# Substitutions in a minibinder against Mini-ribonuclease 3

The starting design was a helical minibinder of 71 residues, set against Mini-ribonuclease 3 from a Bacillota bacterium. All structures and binding outcomes described here were computed, not measured.

Target sequence: MNDLPTLSTQDAQQLPALQLAYIGDAVYELAIREHLLNLGHIRTNQLHQETVHWVQAKAQAMAAHLLLPQLTEEEAAIFYRGRNVKPLRIPKNASVSEYCYSTALEALVGYLYLTGQKDRLQTLLQIILLNKPHEEQTQGG

Starting binder sequence: MTEDERRDARARRLAREEIDAMLAEKPPNEWTEFETYERVWDAVVDENPAVMDFGEAYFKAVIDEARRAAQ

Predicted structure:
Amino acid sequence: MNDLPTLSTQDAQQLPALQLAYIGDAVYELAIREHLLNLGHIRTNQLHQETVHWVQAKAQAMAAHLLLPQLTEEEAAIFYRGRNVKPLRIPKNASVSEYCYSTALEALVGYLYLTGQKDRLQTLLQIILLNKPHEEQTQGG
Amino acid sequence: MTEDERRDARARRLAREEIDAMLAEKPPNEWTEFETYERVWDAVVDENPAVMDFGEAYFKAVIDEARRAAQ
Repeated sequence: MNDLPTLSTQDAQQLPALQLAYIGDAVYELAIREHLLNLGHIRTNQLHQETVHWVQAKAQAMAAHLLLPQLTEEEAAIFYRGRNVKPLRIPKNASVSEYCYSTALEALVGYLYLTGQKDRLQTLLQIILLNKPHEEQTQGG
Repeated sequence: MTEDERRDARARRLAREEIDAMLAEKPPNEWTEFETYERVWDAVVDENPAVMDFGEAYFKAVIDEARRAAQ
């Protein structure tokens, strides 16, 4: 991404969970857009639609649940700080729990990014990207 | 009944419903603590997010009671 100075883990842990999620929202979306571009998605409107499917609260909640068993104690602490923020407002097409978990995922991503843990962040993002959390519809049944 | 008592009763009913659903899916020795906690937390919070104010100890107690009642 860039060469900006990183925060110590102590300083990043002092940030409110919503500020971590604020950064994580941008970092996560950038990673998704880079992934989709690398797959060879050429049409811009398809790229936008695919990005929304990955970053919407429901999809982020599924990704959060996928990652949770694999987090270290340090990572889980940040994750649950994000999940435990009681929402004042939620998107119309997401449940309260889905929104809470989307905030948890973004707080974790923001934390890892701000503390310069790029290899760990990439590892976790690859887990999500290879397991594509989404709603599934089957025709067979 | 106070508002908190109504919230508590609904949370305990939902916790038991989730535990019963898990029993229908697989035996308790195949459950993980994460799965049990997350399913109950999700169901209760989705019904009424004000229950989040009761804190983590509350959710642990509700889950423990529901598990005992299901055995």

The binder's second helix supplied most of the interface. Its Tyr37 and Glu38 hydrogen-bonded to target Arg83 and His65 respectively, Trp41 lay between target Arg83 and Tyr101, and Asp42, Val45 and Asp46 met the target stretch from Ser95 to Ser97. From the third helix, Pro49 touched target Val96, while Met52 and Asp53 reached the loop around target Lys86. This design served as the current lead when the rounds began.

## Round 1: D53M

Binder Asp53, which formed a salt bridge with target Lys86, became methionine. The D53M form was predicted to grip the target less tightly and was dropped. It could not be placed reliably on the target. Trading a charge partner for a greasy side chain beside the lysine may have been the cost.

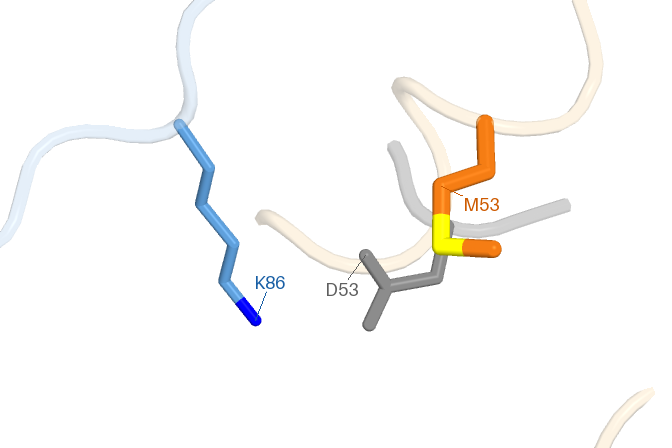
D53M beside target Lys86, with the old side chain gray, the new one orange and the target blue. Only one of the repeated predictions is pictured each time, with dashes for its possible hydrogen bonds; the description keeps to bonds found in a majority of the models.

## Round 2: N29E and M52N

Binder Asn29 sat in a loop without lasting target contact, whereas Met52 rested against target Asn84, Lys86, Pro87 and Cys100. Under the N29E and M52N variant, interaction was predicted to be disfavoured, and the current lead stayed. No dependable pose emerged. Losing methionine's long nonpolar side chain is a plausible cause, but neither substitution was tested alone.

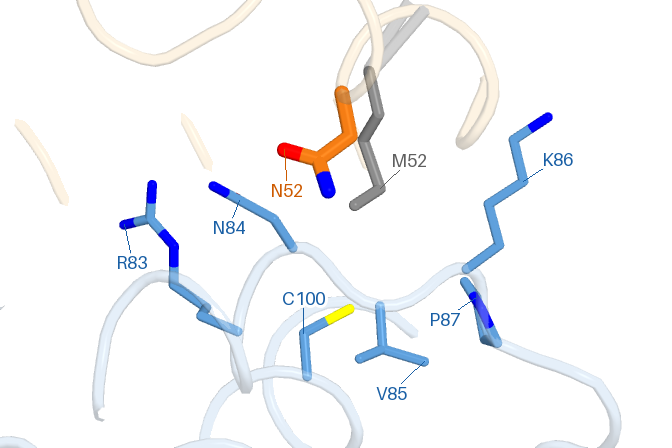
M52N with target Arg83, Asn84, Val85, Lys86, Pro87 and Cys100.

## Round 3: D46E

Binder Asp46 hydrogen-bonded to target Ser95 and Ser97 and to the backbone of Val96 and Ser97. With D46E, the modelled binder appeared to bind less tightly and was set aside. Its placement was uncertain. Glutamate keeps the charge but adds a methylene group, which suggests that these hydrogen bonds depended on exact reach.

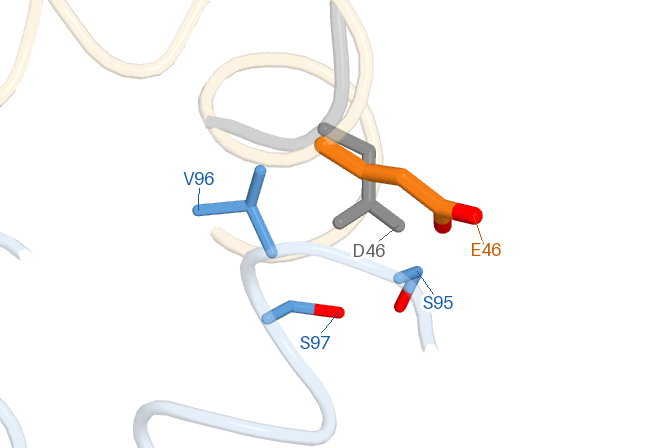
D46E laid onto the earlier design's pose, with target Ser95, Val96 and Ser97.

## Round 4: D53E

Binder Asp53, the partner of target Lys86, was lengthened to glutamate. The D53E form was expected to grip about as tightly as the current lead, which was retained. Glu53 kept the salt bridge, probably because a flexible lysine can adjust to a longer partner.

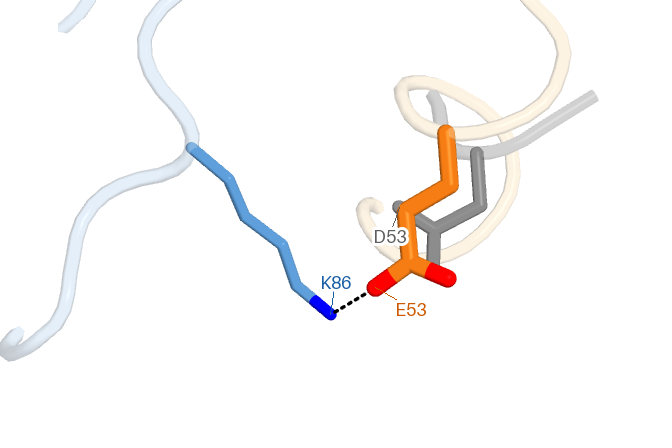
D53E beside target Lys86.

## Round 5: E38A and W41Y

In the binder's second helix, Glu38 touched target His65 and Leu68, and Trp41 lay against target Arg83, Ser97, Cys100 and Tyr101. Under the E38A and W41Y variant, the computed interaction was disfavoured, and both substitutions were discarded. The binder had no trustworthy placement. The missing carboxylate, the smaller ring or both could have been responsible.

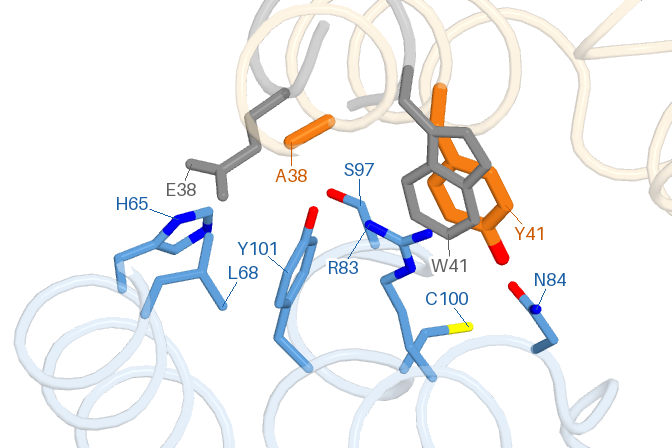
W41Y and E38A with target His65, Leu68, Arg83, Asn84, Ser97, Cys100 and Tyr101.

## Round 6: F34L and D42S

Also in the second helix, binder Phe34 grazed target Tyr80, and binder Asp42 leaned on target Ser97. With F34L and D42S, the binder appeared in the prediction to bind far more tightly, and it became the current lead.

Leu34 settled against target Leu68 and Pro69, while Ser42 only brushed target Ser97 and Tyr101. Binder Glu38 also changed partners, leaving target His65 for a hydrogen bond to Tyr80 and a salt bridge with Arg83. Leucine may have fitted the nonpolar patch better, and the smaller serine may have let the helix shift, but their contributions could not be separated.

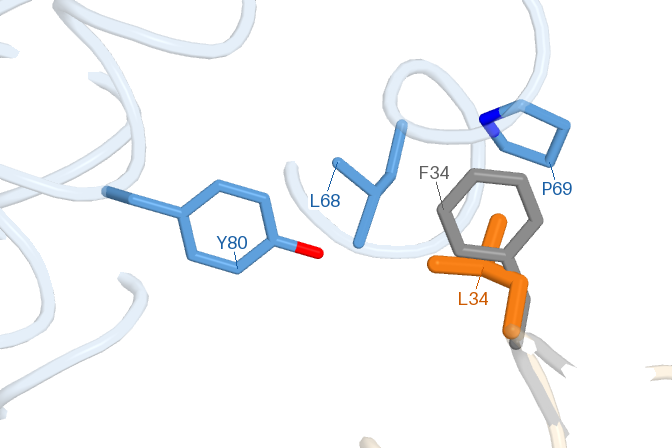
F34L with target Leu68, Pro69 and Tyr80.

## Round 7: D53G and E56D

Binder Asp53 paired with target Lys86, while Glu56, in the fourth helix, had no regular partner. The D53G and E56D form was predicted to grip about as tightly and was not adopted. Gly53 lost the lysine contact, but Asp56 formed a salt bridge with target Arg83. One charge pair may have offset the other, or the Lys86 pair may have mattered only modestly.

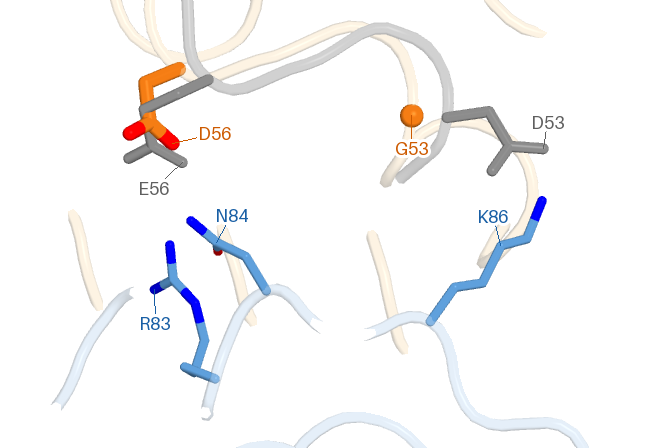
E56D and D53G with target Arg83, Asn84 and Lys86.

## Round 8: L34V and F54R

Binder Leu34 covered target Leu68 and Pro69, and Phe54, in the third helix, made no lasting target contact. Under the L34V and F54R variant, interaction was expected to be disfavoured, so the current lead stood. Val34 reached only Leu68, and Arg54 found no partner. Valine may have been too short, although arginine could also have disturbed the binder's own packing.

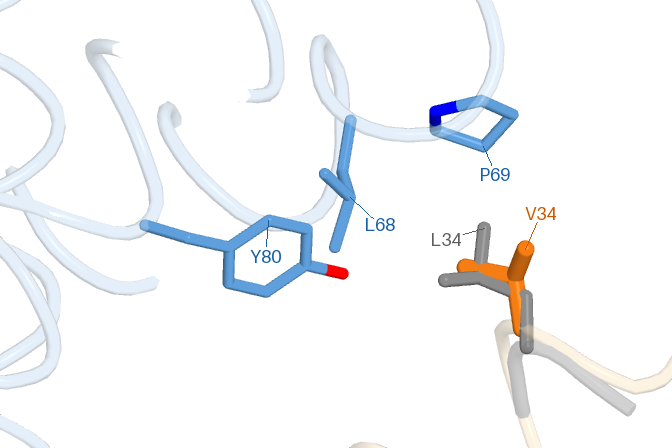
L34V with target Leu68, Pro69 and Tyr80.

## Round 9: E38Q

In the current lead, binder Glu38 touched target Leu68, hydrogen-bonded to Tyr80 and Tyr101, and formed a salt bridge with Arg83. With E38Q, the modelled binder appeared to bind far less tightly, and glutamate stayed. Gln38 kept Leu68 but gave up the other partners for target His65. Because glutamine is similar in size but neutral, the charged carboxylate probably held this network together.

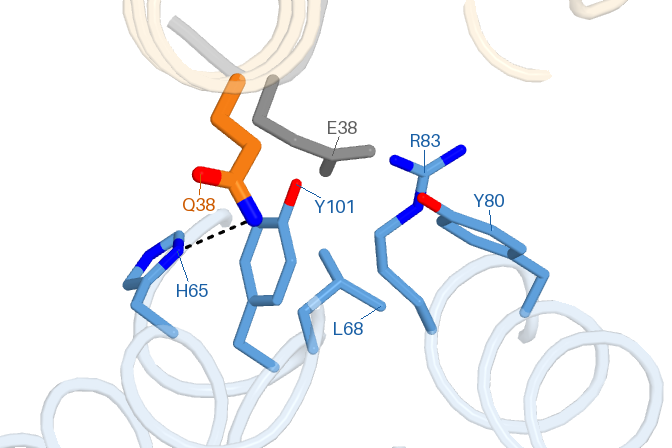
E38Q with target His65, Leu68, Tyr80, Arg83 and Tyr101.

## Round 10: D46Y

Binder Asp46, hydrogen-bonded to target Ser95 and Ser97, became tyrosine. The D46Y form was computed to grip far less tightly and was dropped. Tyr46 lay against Ser95, and its backbone bonded to that of target Val96. Binder Ser42, Val45 and Pro49 gained contacts too, but these apparently could not replace the aspartate's hydrogen bonds.

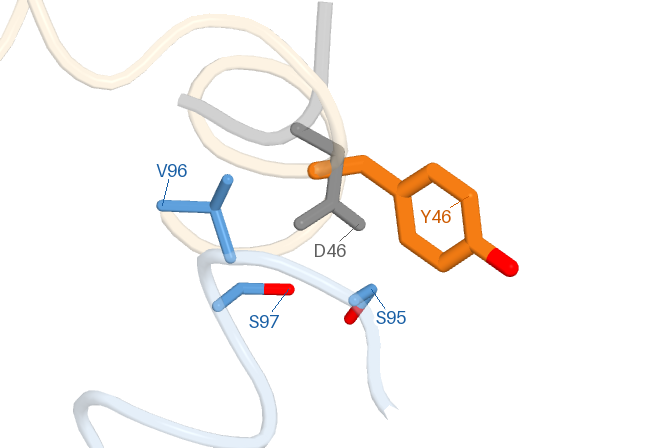
D46Y with target Ser95, Val96 and Ser97.

## Round 11: F59L

Binder Phe59, in the fourth helix, had no persistent contact with the target. Under the F59L variant, interaction was predicted to be favoured, and this design became the current lead. Leu59 also stayed off the target, so the contacts did not explain the gain. Altered packing within the binder is one possibility.

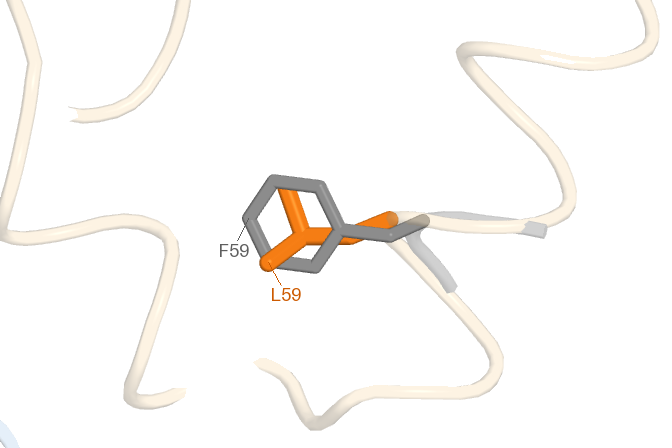
F59L, with no target residue near enough to draw.

## Round 12: A50V and E65D

Neither Ala50, in the binder's third helix, nor Glu65, in its fourth, consistently touched the target. With A50V and E65D, the binder appeared in the prediction to bind about as tightly, and neither was kept. Val50 only skimmed target Lys86, probably too lightly to matter, and Asp65 found no partner.

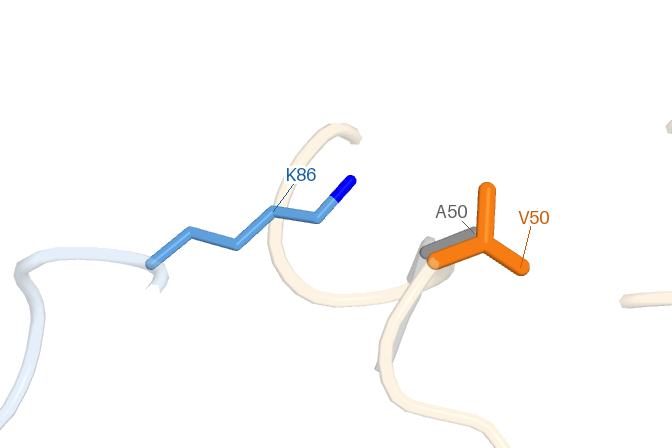
A50V beside target Lys86.

## Round 13: R7Q and E65D

Binder Arg7, in the first helix, lay outside the interface, as did Glu65. The R7Q and E65D form was predicted to grip about as tightly, leaving the current lead in place. Neither new residue engaged the target. Binder Glu56 came to rest on target Asn84, with no evident benefit.

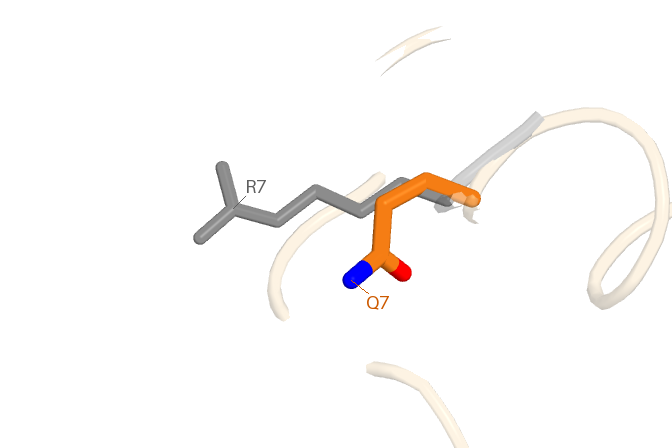
R7Q, with no target residue close enough to show.

## Round 14: W41D

Binder Trp41 spread its rings across target Arg83, Ser97, Cys100 and Tyr101. Under the W41D variant, the computed interaction was strongly disfavoured, and tryptophan was retained.

Asp41 formed a salt bridge with Arg83 and a hydrogen bond to Tyr101. However, binder Tyr37 lost its hydrogen bond to Arg83, and binder Glu38 lost target Tyr80. The new polar contacts probably could not replace a broad aromatic surface, and the added acid may have competed with its neighbours.

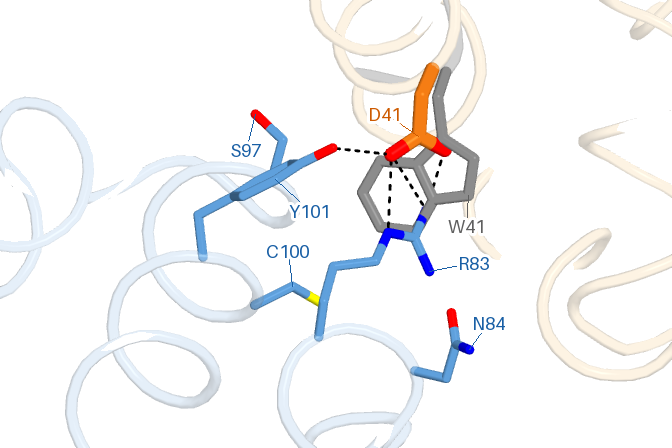
W41D with target Arg83, Asn84, Ser97, Cys100 and Tyr101.

## Round 15: A21R and E56A

Binder Ala21, in the first helix, had no regular target partner, and Glu56 only brushed target Asn84. With A21R and E56A, the modelled binder appeared to bind about as tightly, and neither was carried forward. Arg21 stayed unengaged and Ala56 still grazed Asn84, suggesting that the glutamate had contributed little.

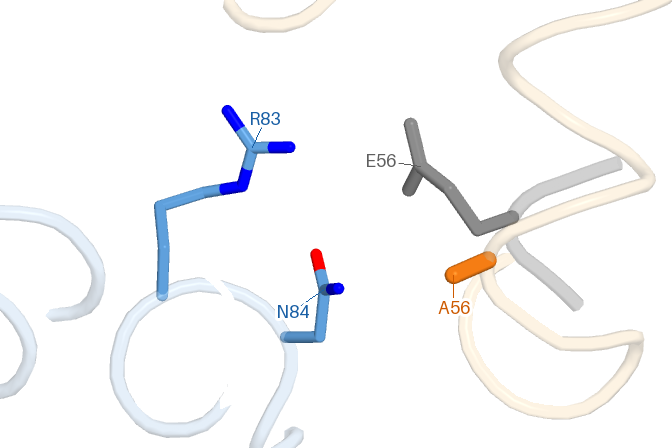
E56A with target Arg83 and Asn84.

## Round 16: D46S

Binder Asp46, still bonded to the target stretch from Ser95 to Ser97, became serine. The D46S form was expected to grip far less tightly and was discarded. No reliable pose was found. A short, neutral hydroxyl probably could not engage both the serines and the backbone as the carboxylate had.

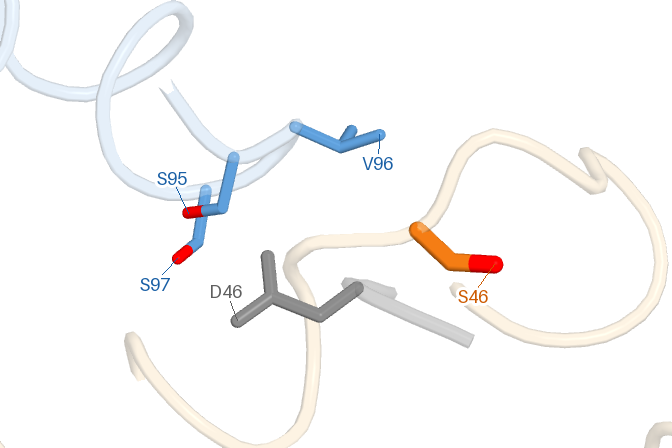
D46S laid onto the earlier design's pose, with target Ser95, Val96 and Ser97.

## Round 17: A21R

Binder Ala21, outside the interface, was now changed alone. Under the A21R variant, predicted interaction was essentially unaffected, and the current lead stayed. Binder Glu56 settled against target Asn84, but Arg21 itself made no lasting contact, which likely explains the unchanged outcome.

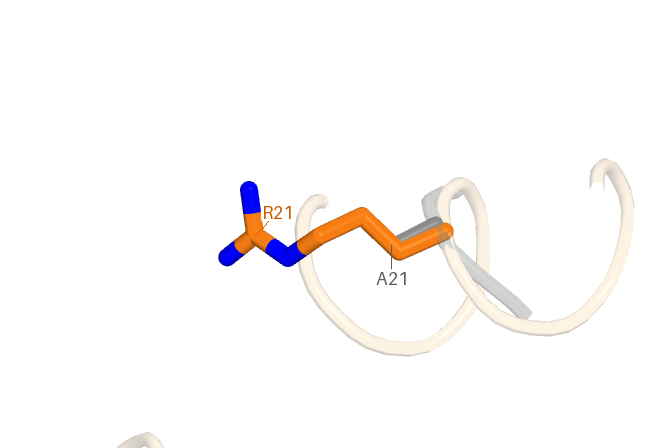
A21R, with no target residue near enough to draw.

## Round 18: E38Q and D46L

Binder Glu38 bonded to target Tyr80, Arg83 and Tyr101, while binder Asp46 held the target stretch from Ser95 to Ser97. With E38Q and D46L, the binder appeared in the prediction to bind far less tightly, and the pair was dropped. It could not be placed with confidence. The loss agreed with earlier single substitutions at both positions, although leucine's share was not isolated.

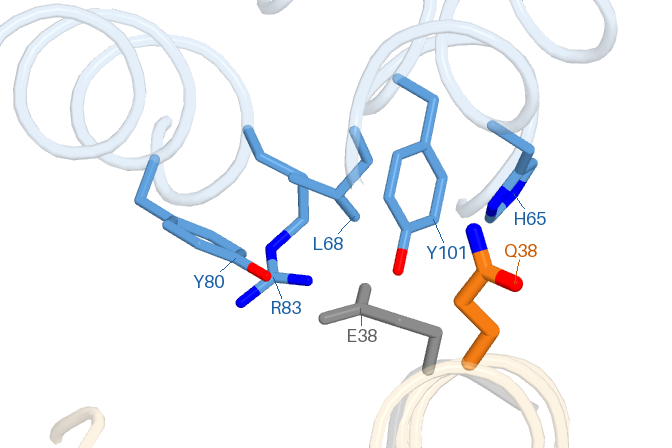
E38Q laid onto the earlier design's pose, with target His65, Leu68, Tyr80, Arg83 and Tyr101.

## The final design

The best design carried F34L, D42S and F59L. It was predicted to bind far better than the starting design, with a confidently modelled interface.

Final binder sequence: MTEDERRDARARRLAREEIDAMLAEKPPNEWTELETYERVWSAVVDENPAVMDFGEAYLKAVIDEARRAAQ

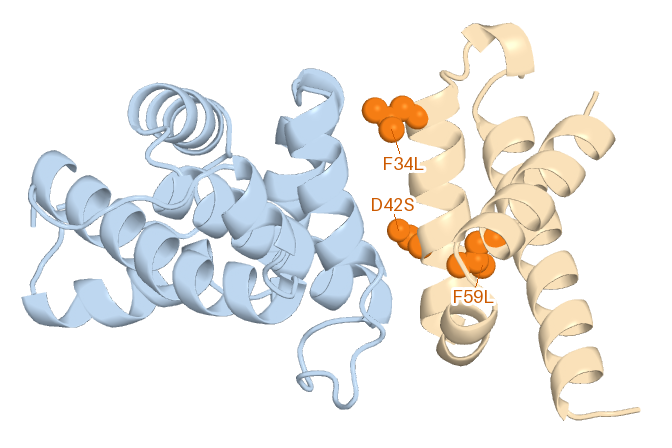
The final complex, with the target pale blue, the binder pale orange and the side chains that differ from the start as orange spheres.

## What this target wants from a binder

The predictions favoured a second helix presenting a large aromatic side chain between two precisely placed acids. Binder position 38 called for glutamate, facing target Tyr80, Arg83 and Tyr101. Position 41 suited tryptophan, covering the target surface around Cys100. Position 46 called for aspartate, whose length and charge seemed matched to target Ser95, Ser97 and the nearby backbone.

Leucine at binder position 34, against target Leu68 and Pro69, was favoured together with serine at 42. Leucine at 59 helped without steady target contact. Binder Tyr37, Val45 and Pro49 completed the interface but were never varied, and Met52 seemed worth keeping, though it was changed only in a pair. Position 53 accepted either acid opposite target Lys86, and glycine when Asp56 accompanied it.

The predictions argued against neutralising binder Glu38, swapping Trp41 for a small acid, putting methionine at 53, or replacing Asp46, even with glutamate. Substitutions at binder positions 7, 21, 50 and 65 made little difference, and new contacts did not make up for losing the central ones.